The binder covered the surface around the Trp-Cys-Gly-Pro-Cys motif of thioredoxin TrxC from Paracoccaceae, including the adjoining helix and nearby loops. All structures and outcomes here were computed rather than measured.

Target sequence: MAEGLKLTCLECGQVNRVPADRLGSGPICGVCGATLADGRVREVDLAMLEKAARTDALPLVVDFWAPWCGPCRMMAPQYSEAAKALKGAARLVKLNTEEHPEAGSRYGIRGIPMLAAYRGGREAARQAGAMPAAGIVDWVRRAV

Starting binder sequence: DIERIMKKAGYYWGDIDDIKKSIEKTKELIKKVKNPEVRKILEDSLKMLEERLKRAEEEALKNQ

In silico complex, binder last:
């Protein structure tokens, strides 16, 4: 059995191996010191999203959003609440599609907000439309 | 309530017609929302969508 679960540092990109029984202990990146799984939503670019989704042993969820998207902005505090509730079970990130205009074609997105969940290096599910925190948590738990 | 409004909301991006639909939906949501914090979010979004439409229309004219 490989030693530890792979987790990409969402700040510097270093792949870390974290023993499963240490996920709740505040694991930090061995290179930059950033926390790896603290239940806080991190903003990522496309390169980080692609690396973490492919590499991570822990499920990864992305919220594709834009500043002009009212429902996206209404969902943001709910998404943060869901991230706290899913601490240790999944990592929740967000990607600003205005800063990354190729995201729509790369991920086949026609509408936002769009949530996509990744497990085992591949997309497990996606869901269009805003959801409250309880809905996001339920959806993630079913998808991964 | 706010959760019902949120569940049915979603924005398409893309062509001019999609932006116009999003503007219309946002105007309808603004009429229904009573919470002033949510209304402000939607009003800001509407302003951004209108600016986005203007840019999209200008780009379409350049390509003719």
């Amino acid at each position: 059995m490989a030693e530890g679960l792979k987790l990409t540092c969402l700040e510097c990109g270093q792949v870390n191996r974290v023993p499963a029984d240490r996920l709740g202990s505040g694991p930090i990146c061995g290179v930059c010191g950033a926390t790896l799984a603290d239940g806080r939503v991190r903003e990522v670019d496309l390169a980080m999203l692609e690396k973490a989704a492919r590499t991570d042993a822990l499920p990864l969820v992305v919220d594709f959003w834009a500043p002009w998207c009212g429902p996206c902005r209404m969902m943001a505090p709910q998404y943060s609440e869901a991230a706290k509730a899913l601490k240790g079970a999944a990592r929740l990130v967000k990607l600003n599609t205005e800063e990354h205009p190729e995201a729509g074609s790369r991920y086949g997105i026609r509408g936002i907000p769009m949530l996509a969940a990744y497990r085992g290096g591949r997309e497990a599910a996606r869901q269009a439309g805003a959801m409250p925190a309880a809905g996001i948590v339920d959806w993630v738990r079913r998808a991964v | 309530d706010i959760e019902r409004i949120m569940k049915k909301a979603g924005y398409y991006w893309g062509d001019i017609d999609d932006i116009k639909k999003s503007i219309e939906k946002t105007k309808e949501l603004i009429k229904k929302v009573k919470n002033p914090e949510v209304r402000k979010i939607l009003e800001d979004s509407l302003k951004m969508l209108e600016e986005r439409l203007k840019r999209a229309e200008e780009e379409a004219l350049k390509n003719q």

The binder had 64 residues, and every residue named here with a higher number belongs to the target. Initially, binder helix 1 lay against Met74 and Pro132, the following loop formed backbone hydrogen bonds to Arg110, Ile112 and Ala130, and helix 3 ran past Trp68, Gly70 and Arg73. Each round was compared with the parent sequence, the best design up to that point.

## Round 1: E3K, K7R, S45M

The predicted binding outlook for E3K, K7R and S45M was strongly negative. In helix 1, Glu3 had rested on Pro132 and Lys7 had grazed Ala130. Ser45, in helix 3, had hydrogen-bonded to the backbone of Trp68 and Gly70, which methionine's side chain cannot do. The variant could not be placed reliably.

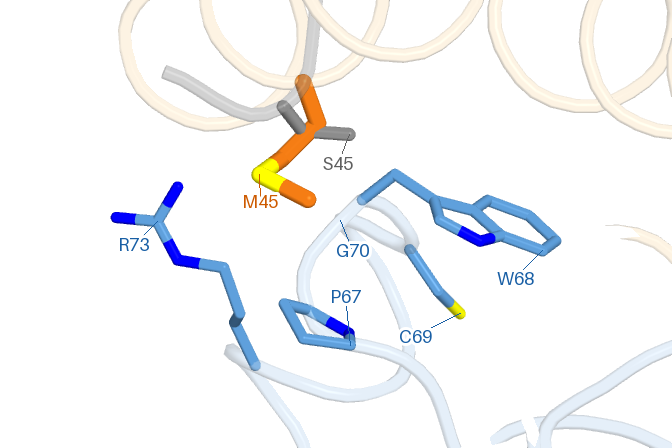
S45M near target Trp68, Gly70 and Arg73, with the old side chain gray, the new one orange and target residues blue. Dashes in these pictures mark polar contacts in a single prediction; a bond that most other predictions lack is treated as absent in the text.

## Round 2: L42H, S45N, L49V

The bottom line on L42H, S45N and L49V was much poorer predicted binding. Leu42 had covered Gly70 and Met74, and Leu49 had leaned on Trp68. No dependable complex emerged, perhaps because helix 3 lost hydrophobic coverage while position 45 grew.

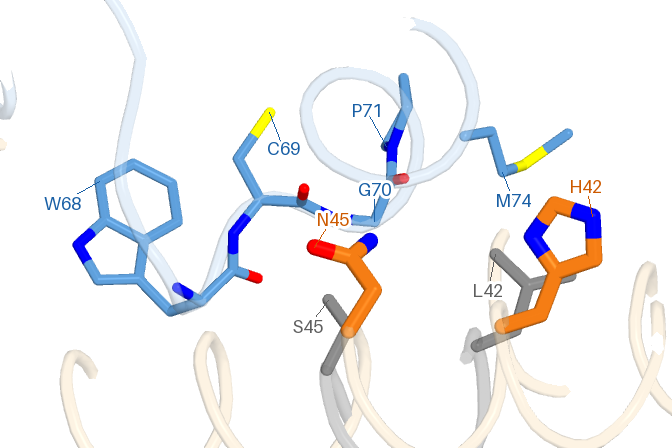
S45N and L42H overlaid on the parent's pose, near target Trp68, Gly70 and Met74.

## Round 3: I41Q, M48F, R52F

The model suggested that I41Q, M48F and R52F left affinity far lower than before. In helix 3, Ile41 had contacted Arg73, Met48 had covered Pro67 and Trp68, and Arg52 had formed a salt bridge with Glu98. Phenylalanine cannot replace that charge pairing, though the uncertain pose left the cause unresolved.

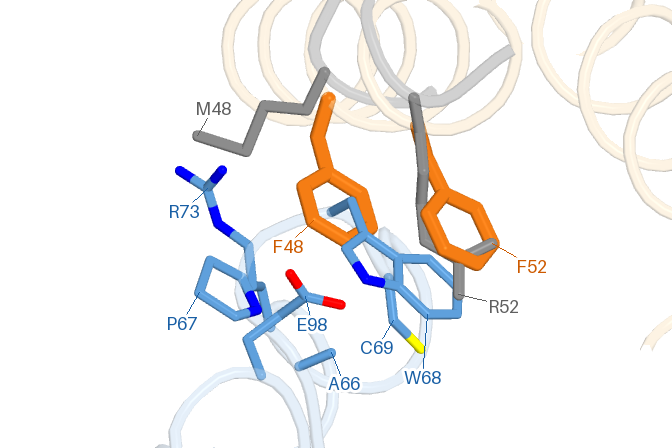
M48F and R52F overlaid on the parent's pose, near target Pro67, Trp68 and Glu98.

## Round 4: Y11L, S45K, R52F

Y11L, S45K and R52F made predicted binding much weaker. The loop residue Tyr11 had spanned Trp68 through Pro71. The variant had no trustworthy pose, and shrinking this residue, lengthening position 45 or removing the Glu98 salt bridge could each have contributed.

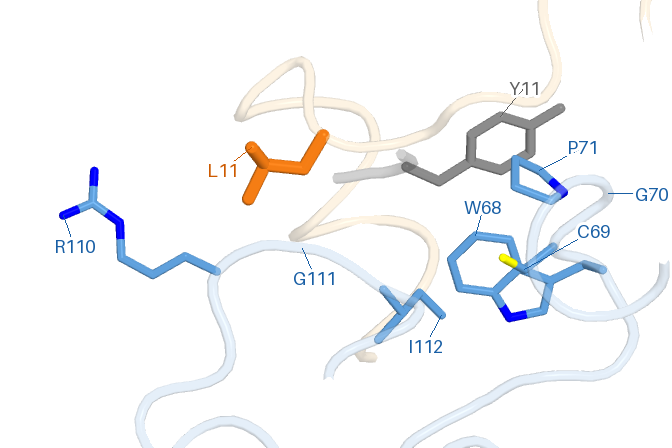
Y11L near target Trp68, Cys69, Pro71 and Ile112.

## Round 5: Y11R, W13L

For the Y11R and W13L variant, the interface was predicted to bind worse. Trp13 had reached from the loop to Trp68, Thr97, Gly104, Ile109 and Ile112. Leucine offered less surface there, while arginine brought charge to Tyr11's largely nonpolar site. The binder's placement became uncertain.

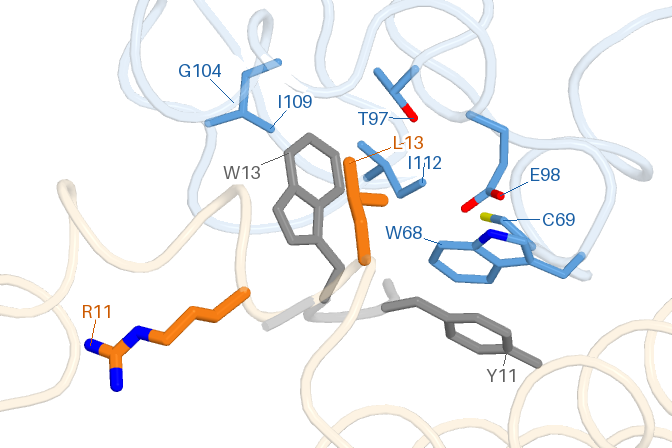
W13L and Y11R near target Trp68, Cys69, Ile109 and Ile112.

## Round 6: Y11T, S45Y, L49A

The model said that Y11T, S45Y and L49A greatly weakened the interface. Two side chains that had touched Trp68 became smaller, while a bulky ring replaced the serine beside the target backbone. Lost packing and crowding were both plausible, but no convincing pose was available to distinguish them.

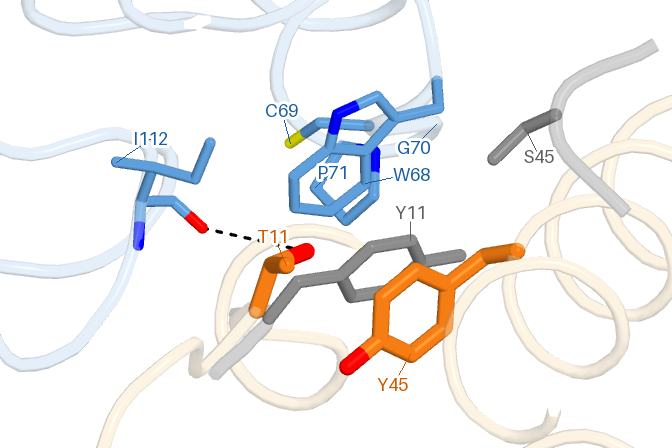
Y11T and S45Y near target Trp68, Gly70 and Pro71.

## Round 7: Y12F, D44N, S45H

The computed outlook for Y12F, D44N and S45H was strongly negative. Tyr12, in the loop, had only brushed Arg110 and Gly111. The helix 3 substitutions removed the charge that paired Asp44 with Arg73 and again enlarged position 45, possibly explaining why no reliable complex formed.

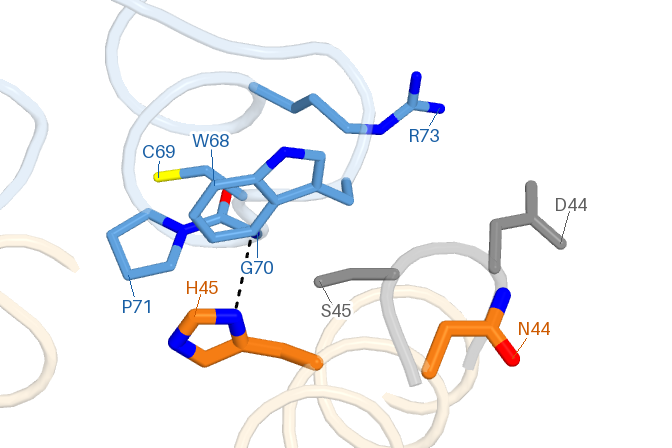
S45H and D44N near target Trp68, Gly70 and Arg73.

## Round 8: Y12R, S45D

Y12R and S45D came down to poorer predicted binding, with an uncertain pose. Aspartate may have been ill suited to Ser45's site because it cannot ordinarily donate hydrogen bonds to backbone carbonyls. Its effect was not separated from that of Arg12.

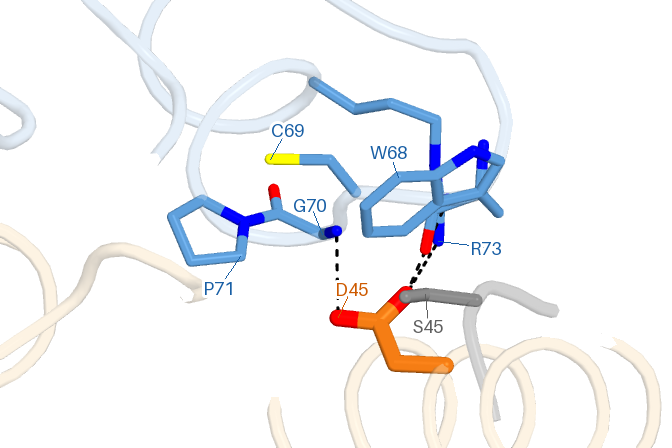
S45D near target Trp68, Gly70 and Arg73.

## Round 9: Y11M, W13L

The model suggested that Y11M and W13L left affinity far higher than before, and this variant became the parent sequence. Met11 lay against Trp68, Cys69 and Pro71, Leu13 against Trp68, Ile109 and Ile112, and both kept their backbone hydrogen bonds. Lys8 gained a backbone bond to Ala130, while Ser45 lost its bond to Trp68.

This variant differed from round 5 only at position 11, so alongside Leu13, methionine was clearly favored over arginine. A flexible, uncharged chain probably suited this nonpolar patch.

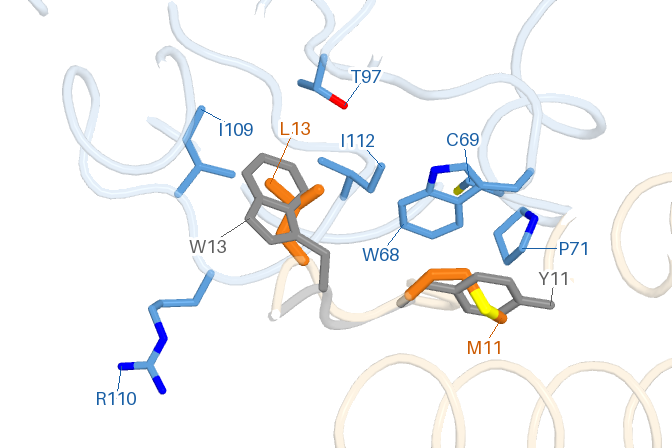
W13L and Y11M near target Trp68, Cys69, Pro71 and Ile112.

## Round 10: E3I, M6I, L13W

E3I, M6I and L13W made modelled binding weaker. Ile3 still touched Pro132. Met6 had stretched across Met74, Met75, Gln78 and Ala130 through Pro132, whereas the shorter, branched Ile6 reached only Pro71 and Met74. Trp13 regained Thr97 and Gly104 but lacked the backbone bond to Arg110. Either loss could have outweighed the added contacts.

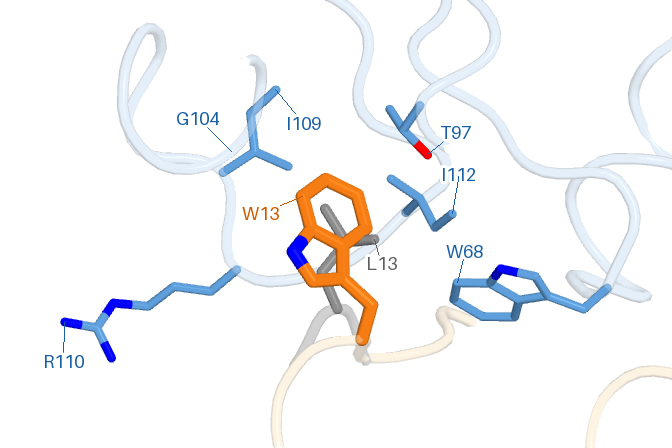
L13W near target Trp68, Thr97, Gly104 and Arg110.

## Round 11: E3F, K7N, S45F

The E3F, K7N and S45F variant was predicted to bind far worse and could not be positioned with confidence. Besides altering helix 1 near Pro132 and Ala130, it replaced the hydroxyl that bonded to Gly70 with a large ring, which may not have fitted.

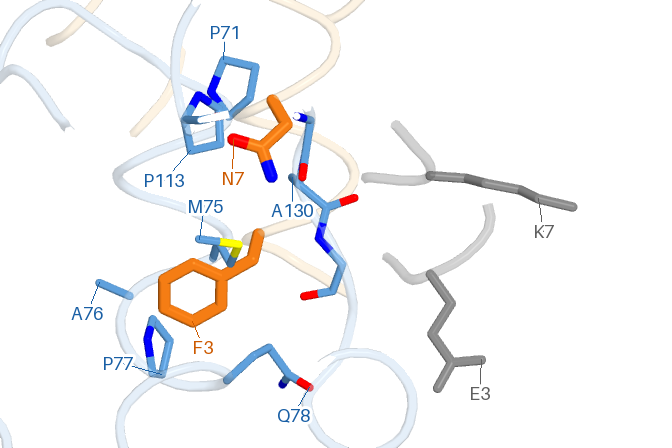
E3F and K7N overlaid on the parent's pose, near target Met75, Gln78 and Ala130.

## Round 12: M6F, S22N, D44E

The model said that M6F, S22N and D44E strengthened the interface, and all three were carried forward. Phe6 kept Met6's partners except Met75, and its ring may have filled the hydrophobic site better. Glu44 preserved the Arg73 salt bridge with a longer side chain, and Asn22, in helix 2, newly brushed Trp68. Lys8 lost its bond to Ala130. No single contact clearly explained the gain.

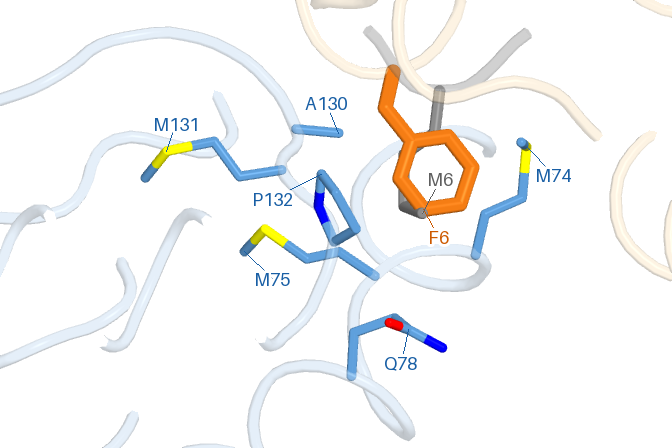
M6F near target Met74, Gln78, Ala130 and Pro132.

## Round 13: Y12L, S45A

The predicted outlook for Y12L and S45A was neutral, so the parent sequence stayed. Leu12, like tyrosine, only skimmed Trp68, Arg110 and Gly111. Ser45 made just light contacts in this parent, and Ala45 nestled against Trp68. Small size therefore seemed more important than the hydroxyl at position 45.

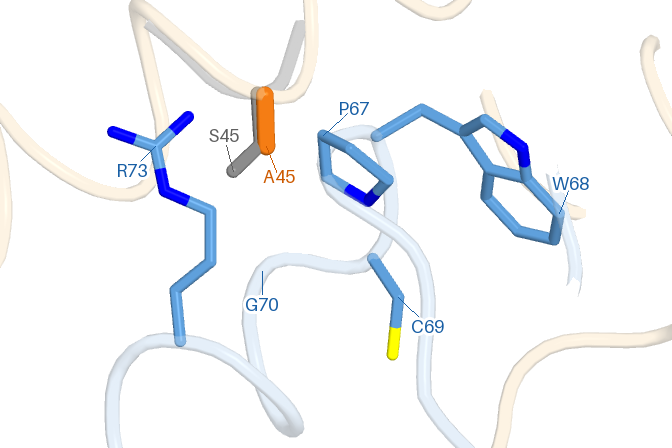
S45A near target Trp68, Gly70 and Arg73.

## Round 14: E3T, L13M, L49M

The bottom line on E3T, L13M and L49M was poorer computed binding. Position 3 had no lasting contact before or after, and Met49 still met Trp68. Met13 kept the Arg110 backbone bond but left Trp68 and spread over Arg110 and Gly111, while Leu29 lost touch with Pro71. Reduced coverage of the motif may have been the cost.

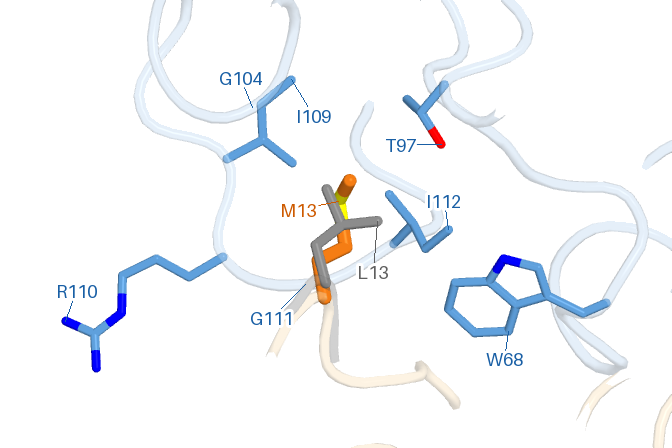
L13M near target Trp68, Arg110, Gly111 and Ile112.

## Round 15: F6M, K7R, M11V

The model suggested that F6M, K7R and M11V left affinity far lower than before. Met6 touched the same residues as Phe6, and Arg7 lost a faint contact with Ala130. Val11 retained methionine's partners and added packing on Ile112. These contacts did not explain the drop, although short, branched valine may have fitted less snugly.

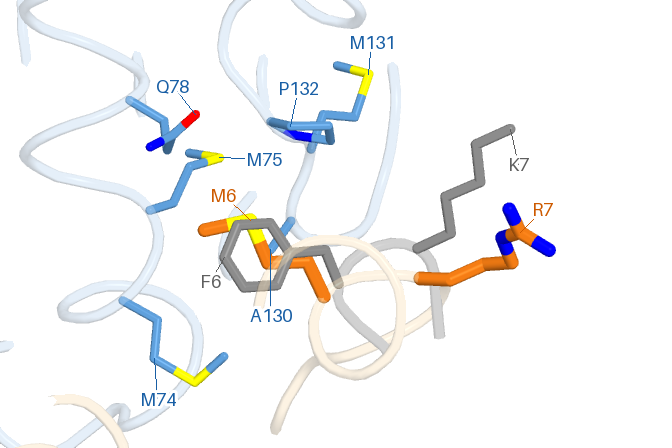
F6M and K7R near target Met74, Ala130 and Pro132.

## Round 16: K8E, G10P, Y12R

K8E, G10P and Y12R made predicted binding stronger, and this variant replaced the parent sequence. Gly10 had made only glancing contacts, whereas Pro10 settled against Gly111, Ile112 and Ala128 and may have stiffened the loop. Glu8 made no lasting contact and Arg12 remained peripheral. Elsewhere, Ile2 gained Met74, while Ala9 and Leu29 lost Pro71.

Proline was the likeliest contributor, though it was not tested alone. The tolerance of Arg12 here also pointed toward S45D as the liability in round 8.

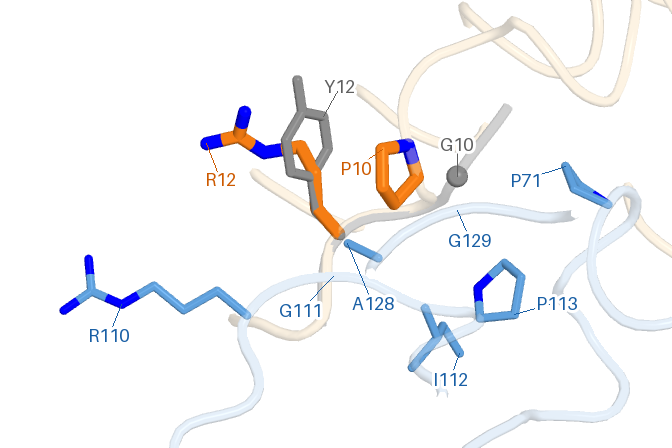
G10P and Y12R near target Arg110, Gly111, Ile112 and Ala128.

## What the target wants from a binder

The round 16 design was the best overall, with a confidently modelled interface and far better predicted binding than the start. It carried M6F, K8E, G10P, Y11M, Y12R, W13L, S22N and D44E.

Final binder sequence: DIERIFKEAPMRLGDIDDIKKNIEKTKELIKKVKNPEVRKILEESLKMLEERLKRAEEEALKNQ

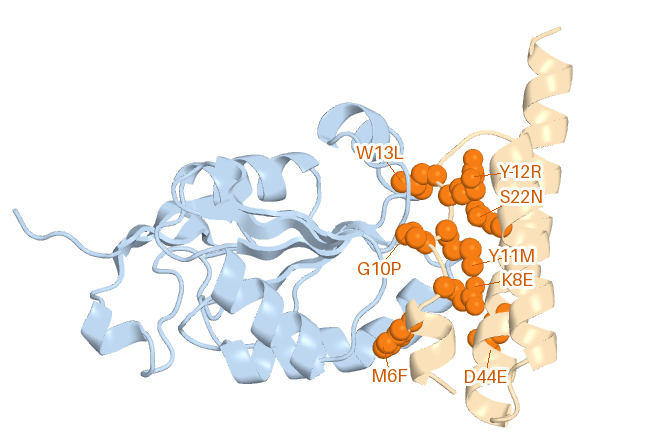
The final complex, with the target pale blue, the binder pale orange and side chains that differ from the start as orange spheres.

The predictions favored a compact, nonpolar binder loop: Pro10 against Gly111, Ile112 and Ala128, Met11 over Trp68, Cys69 and Pro71, and Leu13 between Trp68 and Ile109, with backbone hydrogen bonds to Ile112 and Arg110. Position 6 appeared to suit a large hydrophobic side chain, such as phenylalanine, reaching from Met74 to Pro132. Position 12 accepted varied chemistry.

Along helix 3, the favored designs kept hydrophobic residues at 38, 41, 42, 48 and 49, an acid at 44 facing Arg73, and Arg52 facing Glu98. Position 45 was best left as serine or alanine, since every variant with something larger there lost a reliable pose. The predictions also argued against arginine at 11, and more tentatively against valine at 11 or isoleucine at 6. Because substitutions were always made in groups, most of these preferences remain inferences.